# Fitting a minibinder around a tryptophan on a DUF1877 protein

A tryptophan lies among charged side chains on the target, a DUF1877 family protein from Actinomycetes. A 63-residue minibinder starts out resting against it. All structures and changes in binding here come from computation, not experiment.

Target: MGIRYYAYPINAADYERARQNPCLFHGDDPLFDAWGKEEDRPDMLYLDKCWQEFQYLFGVSESRPARPAFMLVQGEVEFTSTGWIAFERALSPAQVREVAADLATITSETLRAEISDLMTLRPNETSEQEFDYVSPLLADAKSFVSRLAEQGKGLVYLIG

Starting binder: VIHLRLPDDRPIAIDLDDVARLARREGYEVISVRARTASGVIPLDRVRYLRPGDELIVEAEPL

Predicted structure:
């Protein structure tokens, strides 16, 4: 299966445990969580394969350092002979607040501009197609992280 | 034809490798994959992502 992104809320009191053992704080089958019926879905963020676009959009470039939102999506899987080992990380409540504040500054127009730059690296795809894919998932990320920030929570995420 | 469960409330990027791996877990080898979209039925490799409401049409045979 393709490498996908999943995130789950954690209480502030659990952050240190989650930092050391992230696997204790996400579902046993995150894909099943995300692809199950909406009424059965746990409280989670699912970004599909869009973590790659967010890494490009939020990460370091020749013109700027990584923005705070990069903390939400940084990481690489470790490939093995039979597949890959997921990348897992916990964010503290303070880091969640930083990410929420940064994501809130992204407008549709800034997103379109940044997607235009991304599309110079992907010939044969249109900026509108990419925007239609990224925009709803960015909205999901904004909503999830903003709510956790208000609740004083951290999160654990995996790419895998 | 096999039925894969996919979310229907958000866009999903899924390619032939994804479908092949899911099908093999169910005991099938994929022959072809098409997407039923609002604009018609087209091969999956012509599709960047599935929109809500799109479907996969998977032709497969037992392993």
């Amino acid at each position: 299966m393709g490498i996908r992104y999943y995130a789950y809320p954690i209480n502030a009191a659990d952050y240190e445990r989650a930092r050391q053992n992230p696997c204790l704080f996400h579902g046993d089958d995150p894909l099943f969580d995300a692809w199950g019926k909406e009424e059965d879905r746990p409280d989670m963020l699912y970004l599909d394969k869009c973590w790659q676009e967010f890494q490009y959009l939020f990460g370091v470039s020749e013109s700027r350092p990584a923005r705070p939102a990069f903390m939400l999506v940084q990481g690489e899987v470790e490939f093995t002979s039979t597949g890959w080992i997921a990348f897992e990380r916990a964010l503290s409540p303070a880091q969640v607040r930083e990410v929420a504040a940064d994501l809130a500054t992204i407008t549709s127009e800034t997103l379109r501009a940044e997607i235009s730059d991304l599309m110079t690296l992907r010939p044969n795809e249109t900026s509108e197609q990419e925007f239609d894919y990224v925009s709803p998932l960015l909205a999901d990320a904004k909503s999830f992280v903003s709510r956790l920030a208000e609740q004083g929570k951290g999160l654990v995420y995996l790419i895998g | 034809v096999i039925h894969l469960r996919l979310p229907d409330d958000r866009p999903i990027a899924i390619d032939l490798d994804d479908v092949a791996r899911l099908a093999r877990r169910e005991g099938y080898e994929v022959i072809s994959v098409r997407a039923r979209t609002a604009s018609g039925v087209i091969p999956l490799d012509r599709v960047r992502y599935l929109r809500p409401g799109d479907e996969l049409i998977v032709e497969a045979e037992p392993l």

Substitutions are always in the binder, and each candidate is built on the running best and compared with it.

## The first helix and nearby positions

Q: D18 pairs with target R4 and K49, R21 touches target M1, and L22 leans on the tryptophan, target W35. What does D18P+R21L+L22S do?

A: It is predicted to bind far worse, with no reliable placement. Lost charges, a helix-straining proline and reduced nonpolar cover could each contribute.

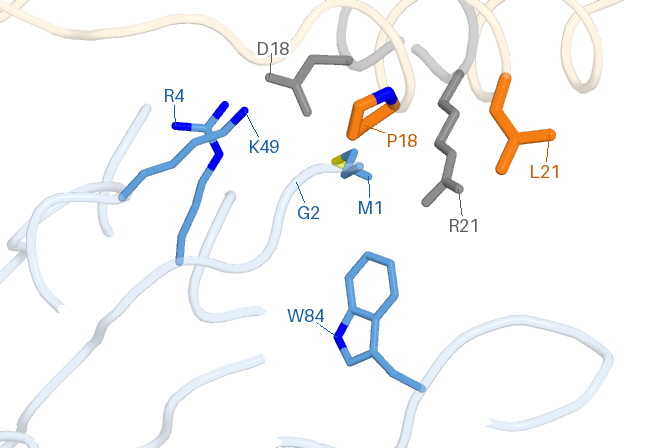
D18P and R21L, overlaid on the earlier pose near target M1, G2, R4 and K49, with old side chains gray, new ones orange and target residues blue. In every panel, a dashed line is a polar contact in that particular model; only those that persist from model to model count as bonds in the text.

Q: Neither E26 nor E29 holds a steady contact. How does E26M+E29R fare?

A: The pair is expected to help and is kept. M26 only grazes target F32, but the binder shifts, and its R5 gains hydrogen bonds to the target backbone from D33 to W35. Shedding negative charge may suit this acid-rich site.

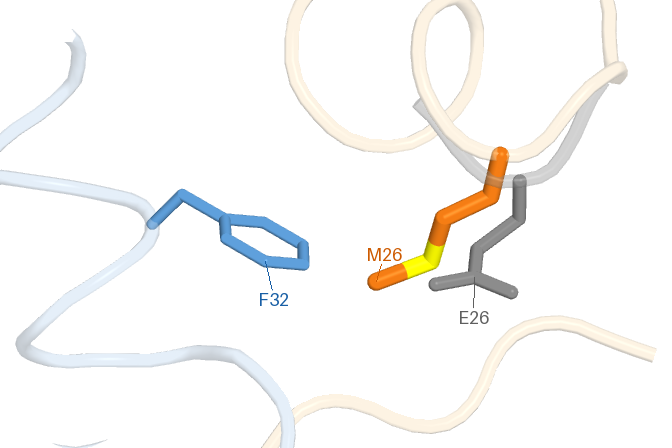
E26M beside target F32, with the old binder overlaid on the new pose.

## The first strand and the loops

Q: A13 hydrogen-bonds through its backbone to target R4 and D48 and touches target K49. What about A13S?

A: Serine is predicted to weaken binding. It keeps those contacts and adds target Y133, while binder R5 loses its hold on target D33 and W35. The local contacts do not explain the loss.

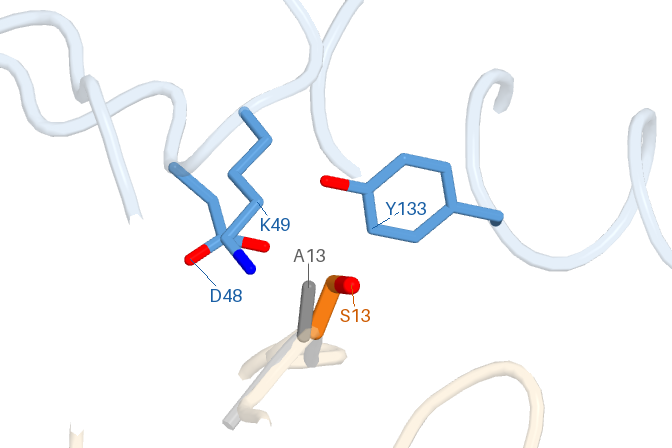
A13S with target D48, K49 and Y133.

Q: R5 bonds along the target backbone from D33 to K37, I14 and L22 touch target W35, and R51 brushes target Q129. What follows from R5H+I14W+L22W+R51Y?

A: The candidate is much less likely to bind, by the model, and has no dependable pose. The added tryptophans may crowd the target's own.

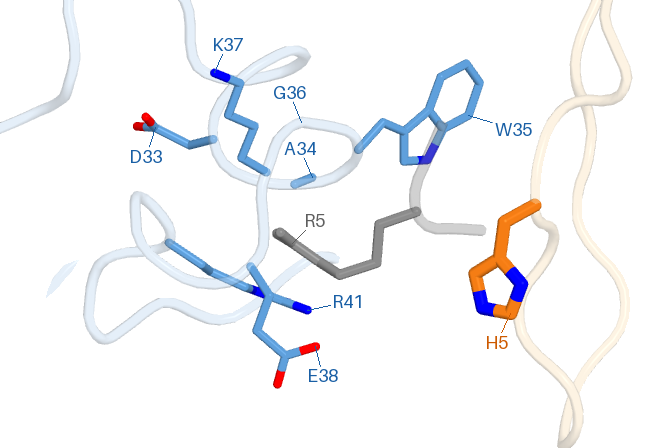
R5H, overlaid on the earlier pose, with target D33 through E38 and R41.

Q: D9 has no steady partner, A13 sits by target D48, and Y49 hydrogen-bonds to target E130 and touches target Y133. How does D9N+A13S+Y49F do?

A: It is predicted to bind better and becomes the running best. S13 now adds a hydrogen bond to target D48, F49 lies against target Q129, D132 and Y133, and N9 stays free. Since A13S alone was predicted to hurt, any benefit from it seems to depend on context.

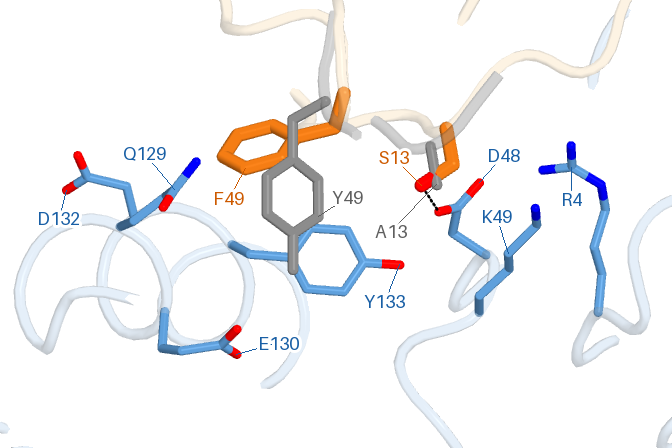
A13S and Y49F with target R4, D48, K49, E130, D132 and Y133.

Q: P11 nestles against target Y133, P136 and L137. What does P11R do?

A: It is expected to hurt badly, and the model cannot place the binder with confidence. Proline's rigid ring may be steadying this version of the loop.

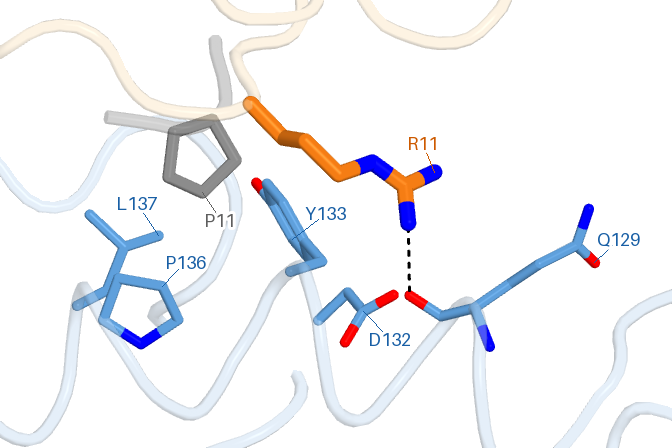
P11R with target D132, Y133, P136 and L137.

Q: D8 has no steady contact, and R21 forms a salt bridge with target D29. What about D8A+R21H?

A: This pair is predicted to be harmful. H21 touches target M1 and hydrogen-bonds to target D29, while binder D15 loses its bridge to target R4. Weaker charge pairing may be the cost in this setting.

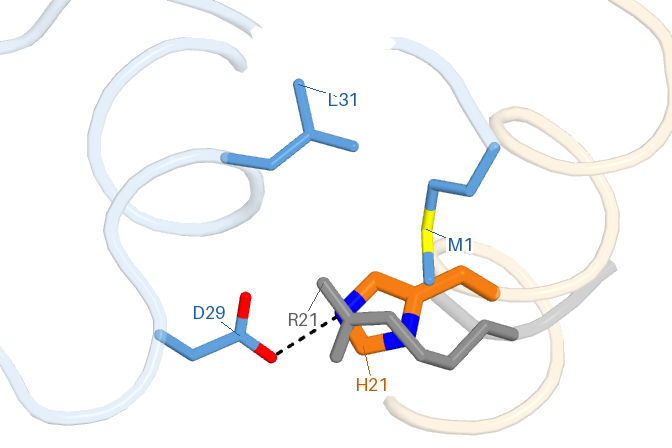
R21H with target M1, D29 and L31.

Q: R10 pairs with target D140, D15 with target R4 and K49, and D17 touches target M1. How does R10Q+D15R+D17L fare?

A: Predicted binding is far weaker, and no trustworthy pose emerges. R15 would face positive charges, a plausible but unisolated cause.

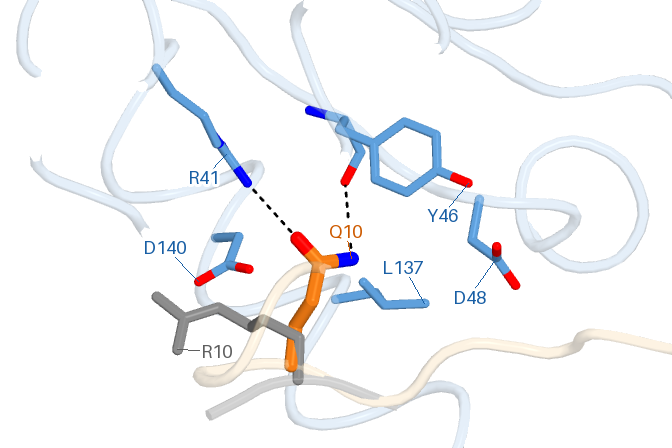
R10Q with target R41, Y46, D48, L137 and D140.

## The acidic patch and the central loop

Q: R5 pairs with target E38, L6 touches target W35, R48 bridges to target E53, E125 and E130, and R51 to target D132. What comes of R5K+L6R+R48I+R51K?

A: The model finds it far less likely to bind and offers no firm placement. Isoleucine cannot pair with the glutamates, and L6R replaces a nonpolar contact with a charge; either may matter.

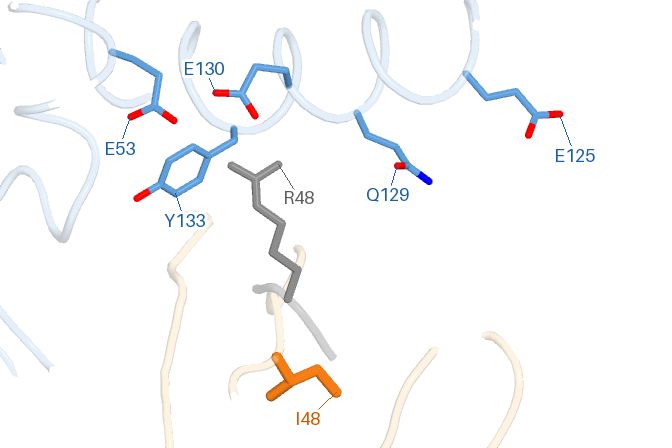
R48I with target E53, E125, E130 and Y133.

Q: I14 rests on target W35. What does its isomer do in I14L?

A: It is predicted to be very harmful. L14 still touches the tryptophan, but S13 loses a hydrogen bond to target D48, and D15 lets go of target G2 and R4. The different branching may displace its neighbours in this loop.

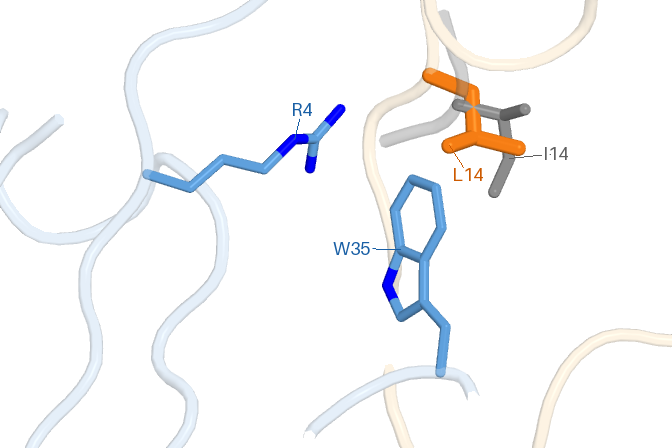
I14L with target R4 and W35.

Q: S13 bonds to target D48, D18 pairs with target R4, and R48 and R51 meet the target's acidic patch. What about S13T+D18T+R48F+R51A?

A: It is predicted to bind much worse, without a credible pose. Removing so many charged partners is a likely reason.

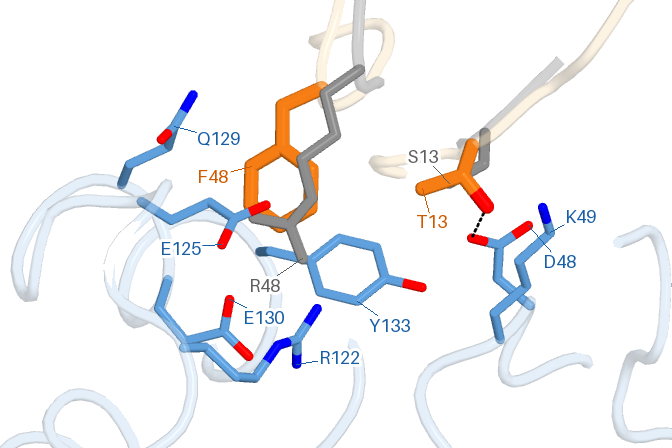
S13T and R48F with target D48, K49, E125, E130 and Y133.

Q: P11 still lies on target Y133, P136 and L137, while V33 has no steady contact. How does P11R+V33A do?

A: It is expected to hurt greatly, again leaving the placement uncertain. V33A does not offset the arginine.

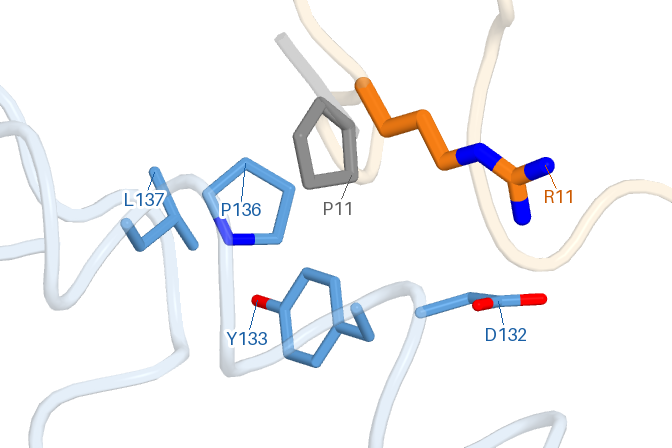
P11R with target D132, Y133, P136 and L137.

Q: D8 holds no steady contact with the target. What does D8A do alone?

A: It is predicted to strengthen binding and is carried forward. A8 makes no contact either, so contacts give no explanation. The result does point to R21H as the burden in the earlier pair.

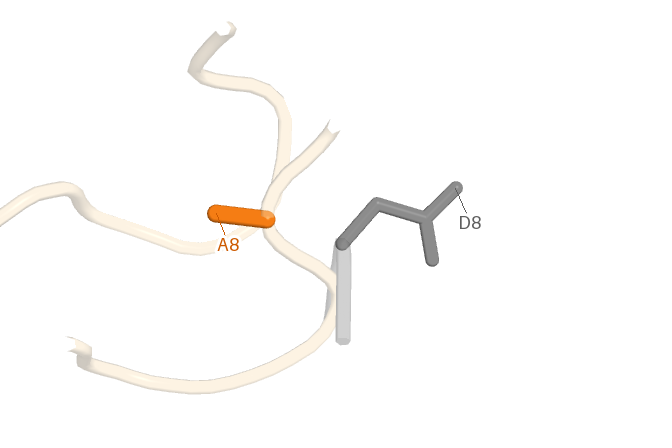
D8A, with no target residue near enough to be drawn.

Q: With A8 in place, P11 keeps the same partners. How does P11R fare here?

A: Binding is predicted to be far worse. R11 forms a salt bridge with target D132, but R10 leaves target D140 and D15 loses its bond to target G2. The new bridge apparently does not repay the rearrangement.

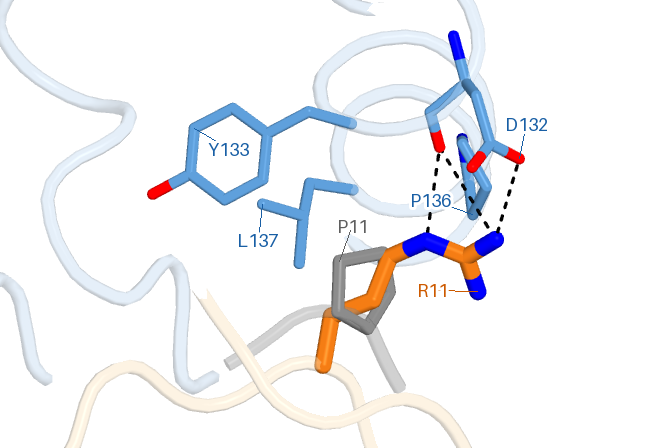
P11R beside target D132, Y133, P136 and L137.

Q: P11 touches target Y133, P136 and L137, I14 touches target W35, and L16 has no steady partner. What about P11R+I14L+L16F?

A: The trio is predicted to be helpful and becomes the running best. R11 bonds to the backbone of target D132, L14 reaches target L31 as well as W35, and L6 and N9 gain contacts with that tryptophan. F16 makes no steady contact. P11R and I14L were each predicted to hurt badly alone, so the substitutions probably cooperate in reseating the loop.

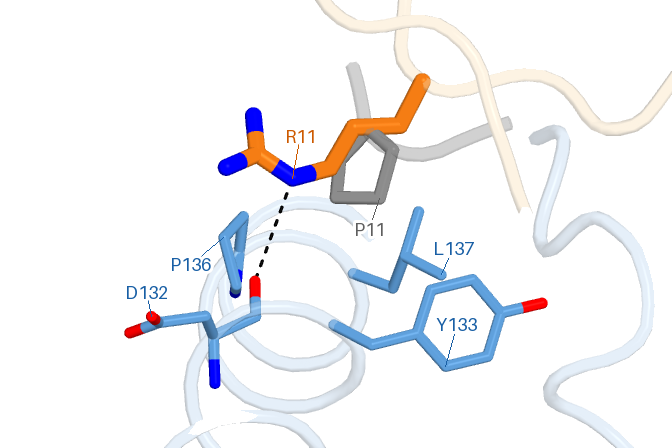
P11R among target D132, Y133, P136 and L137.

## Around the target's N-terminus and tryptophan

Q: D15 bonds to the backbone of target M1, R21 pairs with target D29, and H3 and E61 lack steady contacts. What does H3E+D15E+R21H+E61T do?

A: It is more likely to bind, by the model, and is kept. E15 retains its bond and adds a salt bridge to target K49, plausibly through its longer reach. H21 hydrogen-bonds to target D29, while E3 and T61 stay free. No single substitution can take the credit.

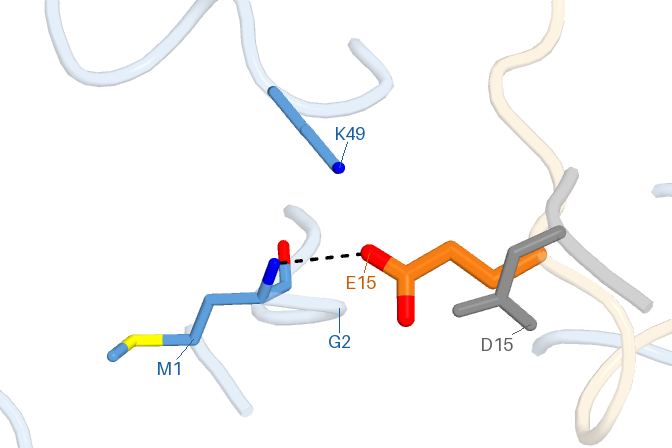
D15E with target M1, G2 and K49.

Q: N9 bonds to the backbone of target W35, L22 covers target L31, F32 and W35, and R51 pairs with target D132. How does N9A+L22A+R51I fare?

A: It is predicted to weaken binding sharply. A9 loses that hydrogen bond, A22 reaches only the tryptophan, and I51 has no steady partner. Binder R11 also loses its salt bridge to target D132. These losses probably add up.

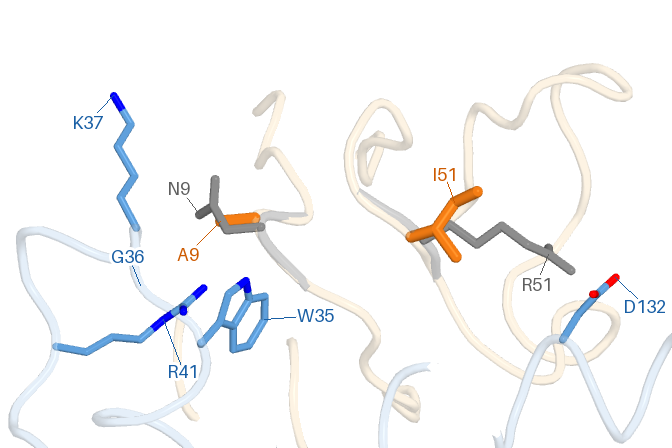
N9A and R51I with target W35, G36, K37, R41 and D132.

## What the target asks of a binder

The overall best is the design that gained H3E+D15E+R21H+E61T. It has a confidently modelled interface and is predicted to bind far better than the start.

Its sequence: VIELRLPANRRISLEFDDVAHLARRMGYRVISVRARTASGVIPLDRVRFLRPGDELIVEATPL

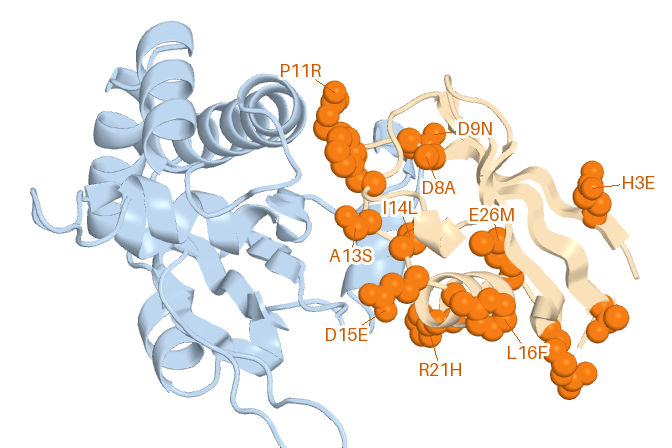
The whole final complex, with the target pale blue, the binder pale orange and side chains that differ from the start as orange spheres.

The predictions favor nonpolar cover for target W35, supplied by binder L6, I12, L14, L22 and L56, with L22 also reaching target L31 and F32. Binder N9 bonds to the tryptophan's backbone. A small residue at binder position 13 lies against target R4 and D48, held by backbone hydrogen bonds.

Around this core, the favored design matches charges. Binder E15 and D18 face target K49 and R4, and binder H21 and R25 meet target D29. Binder R48 serves target E53, E125 and E130, binder R11 and R51 serve target D132, and the aromatic binder F49 rests on target Y133.

The predictions argue against stripping the charges from binder positions 15, 18, 48 and 51, and against a tiny or very bulky residue at 22, though these were only tried in combinations. They also discourage P11R or I14L alone, since this loop is best judged as a unit.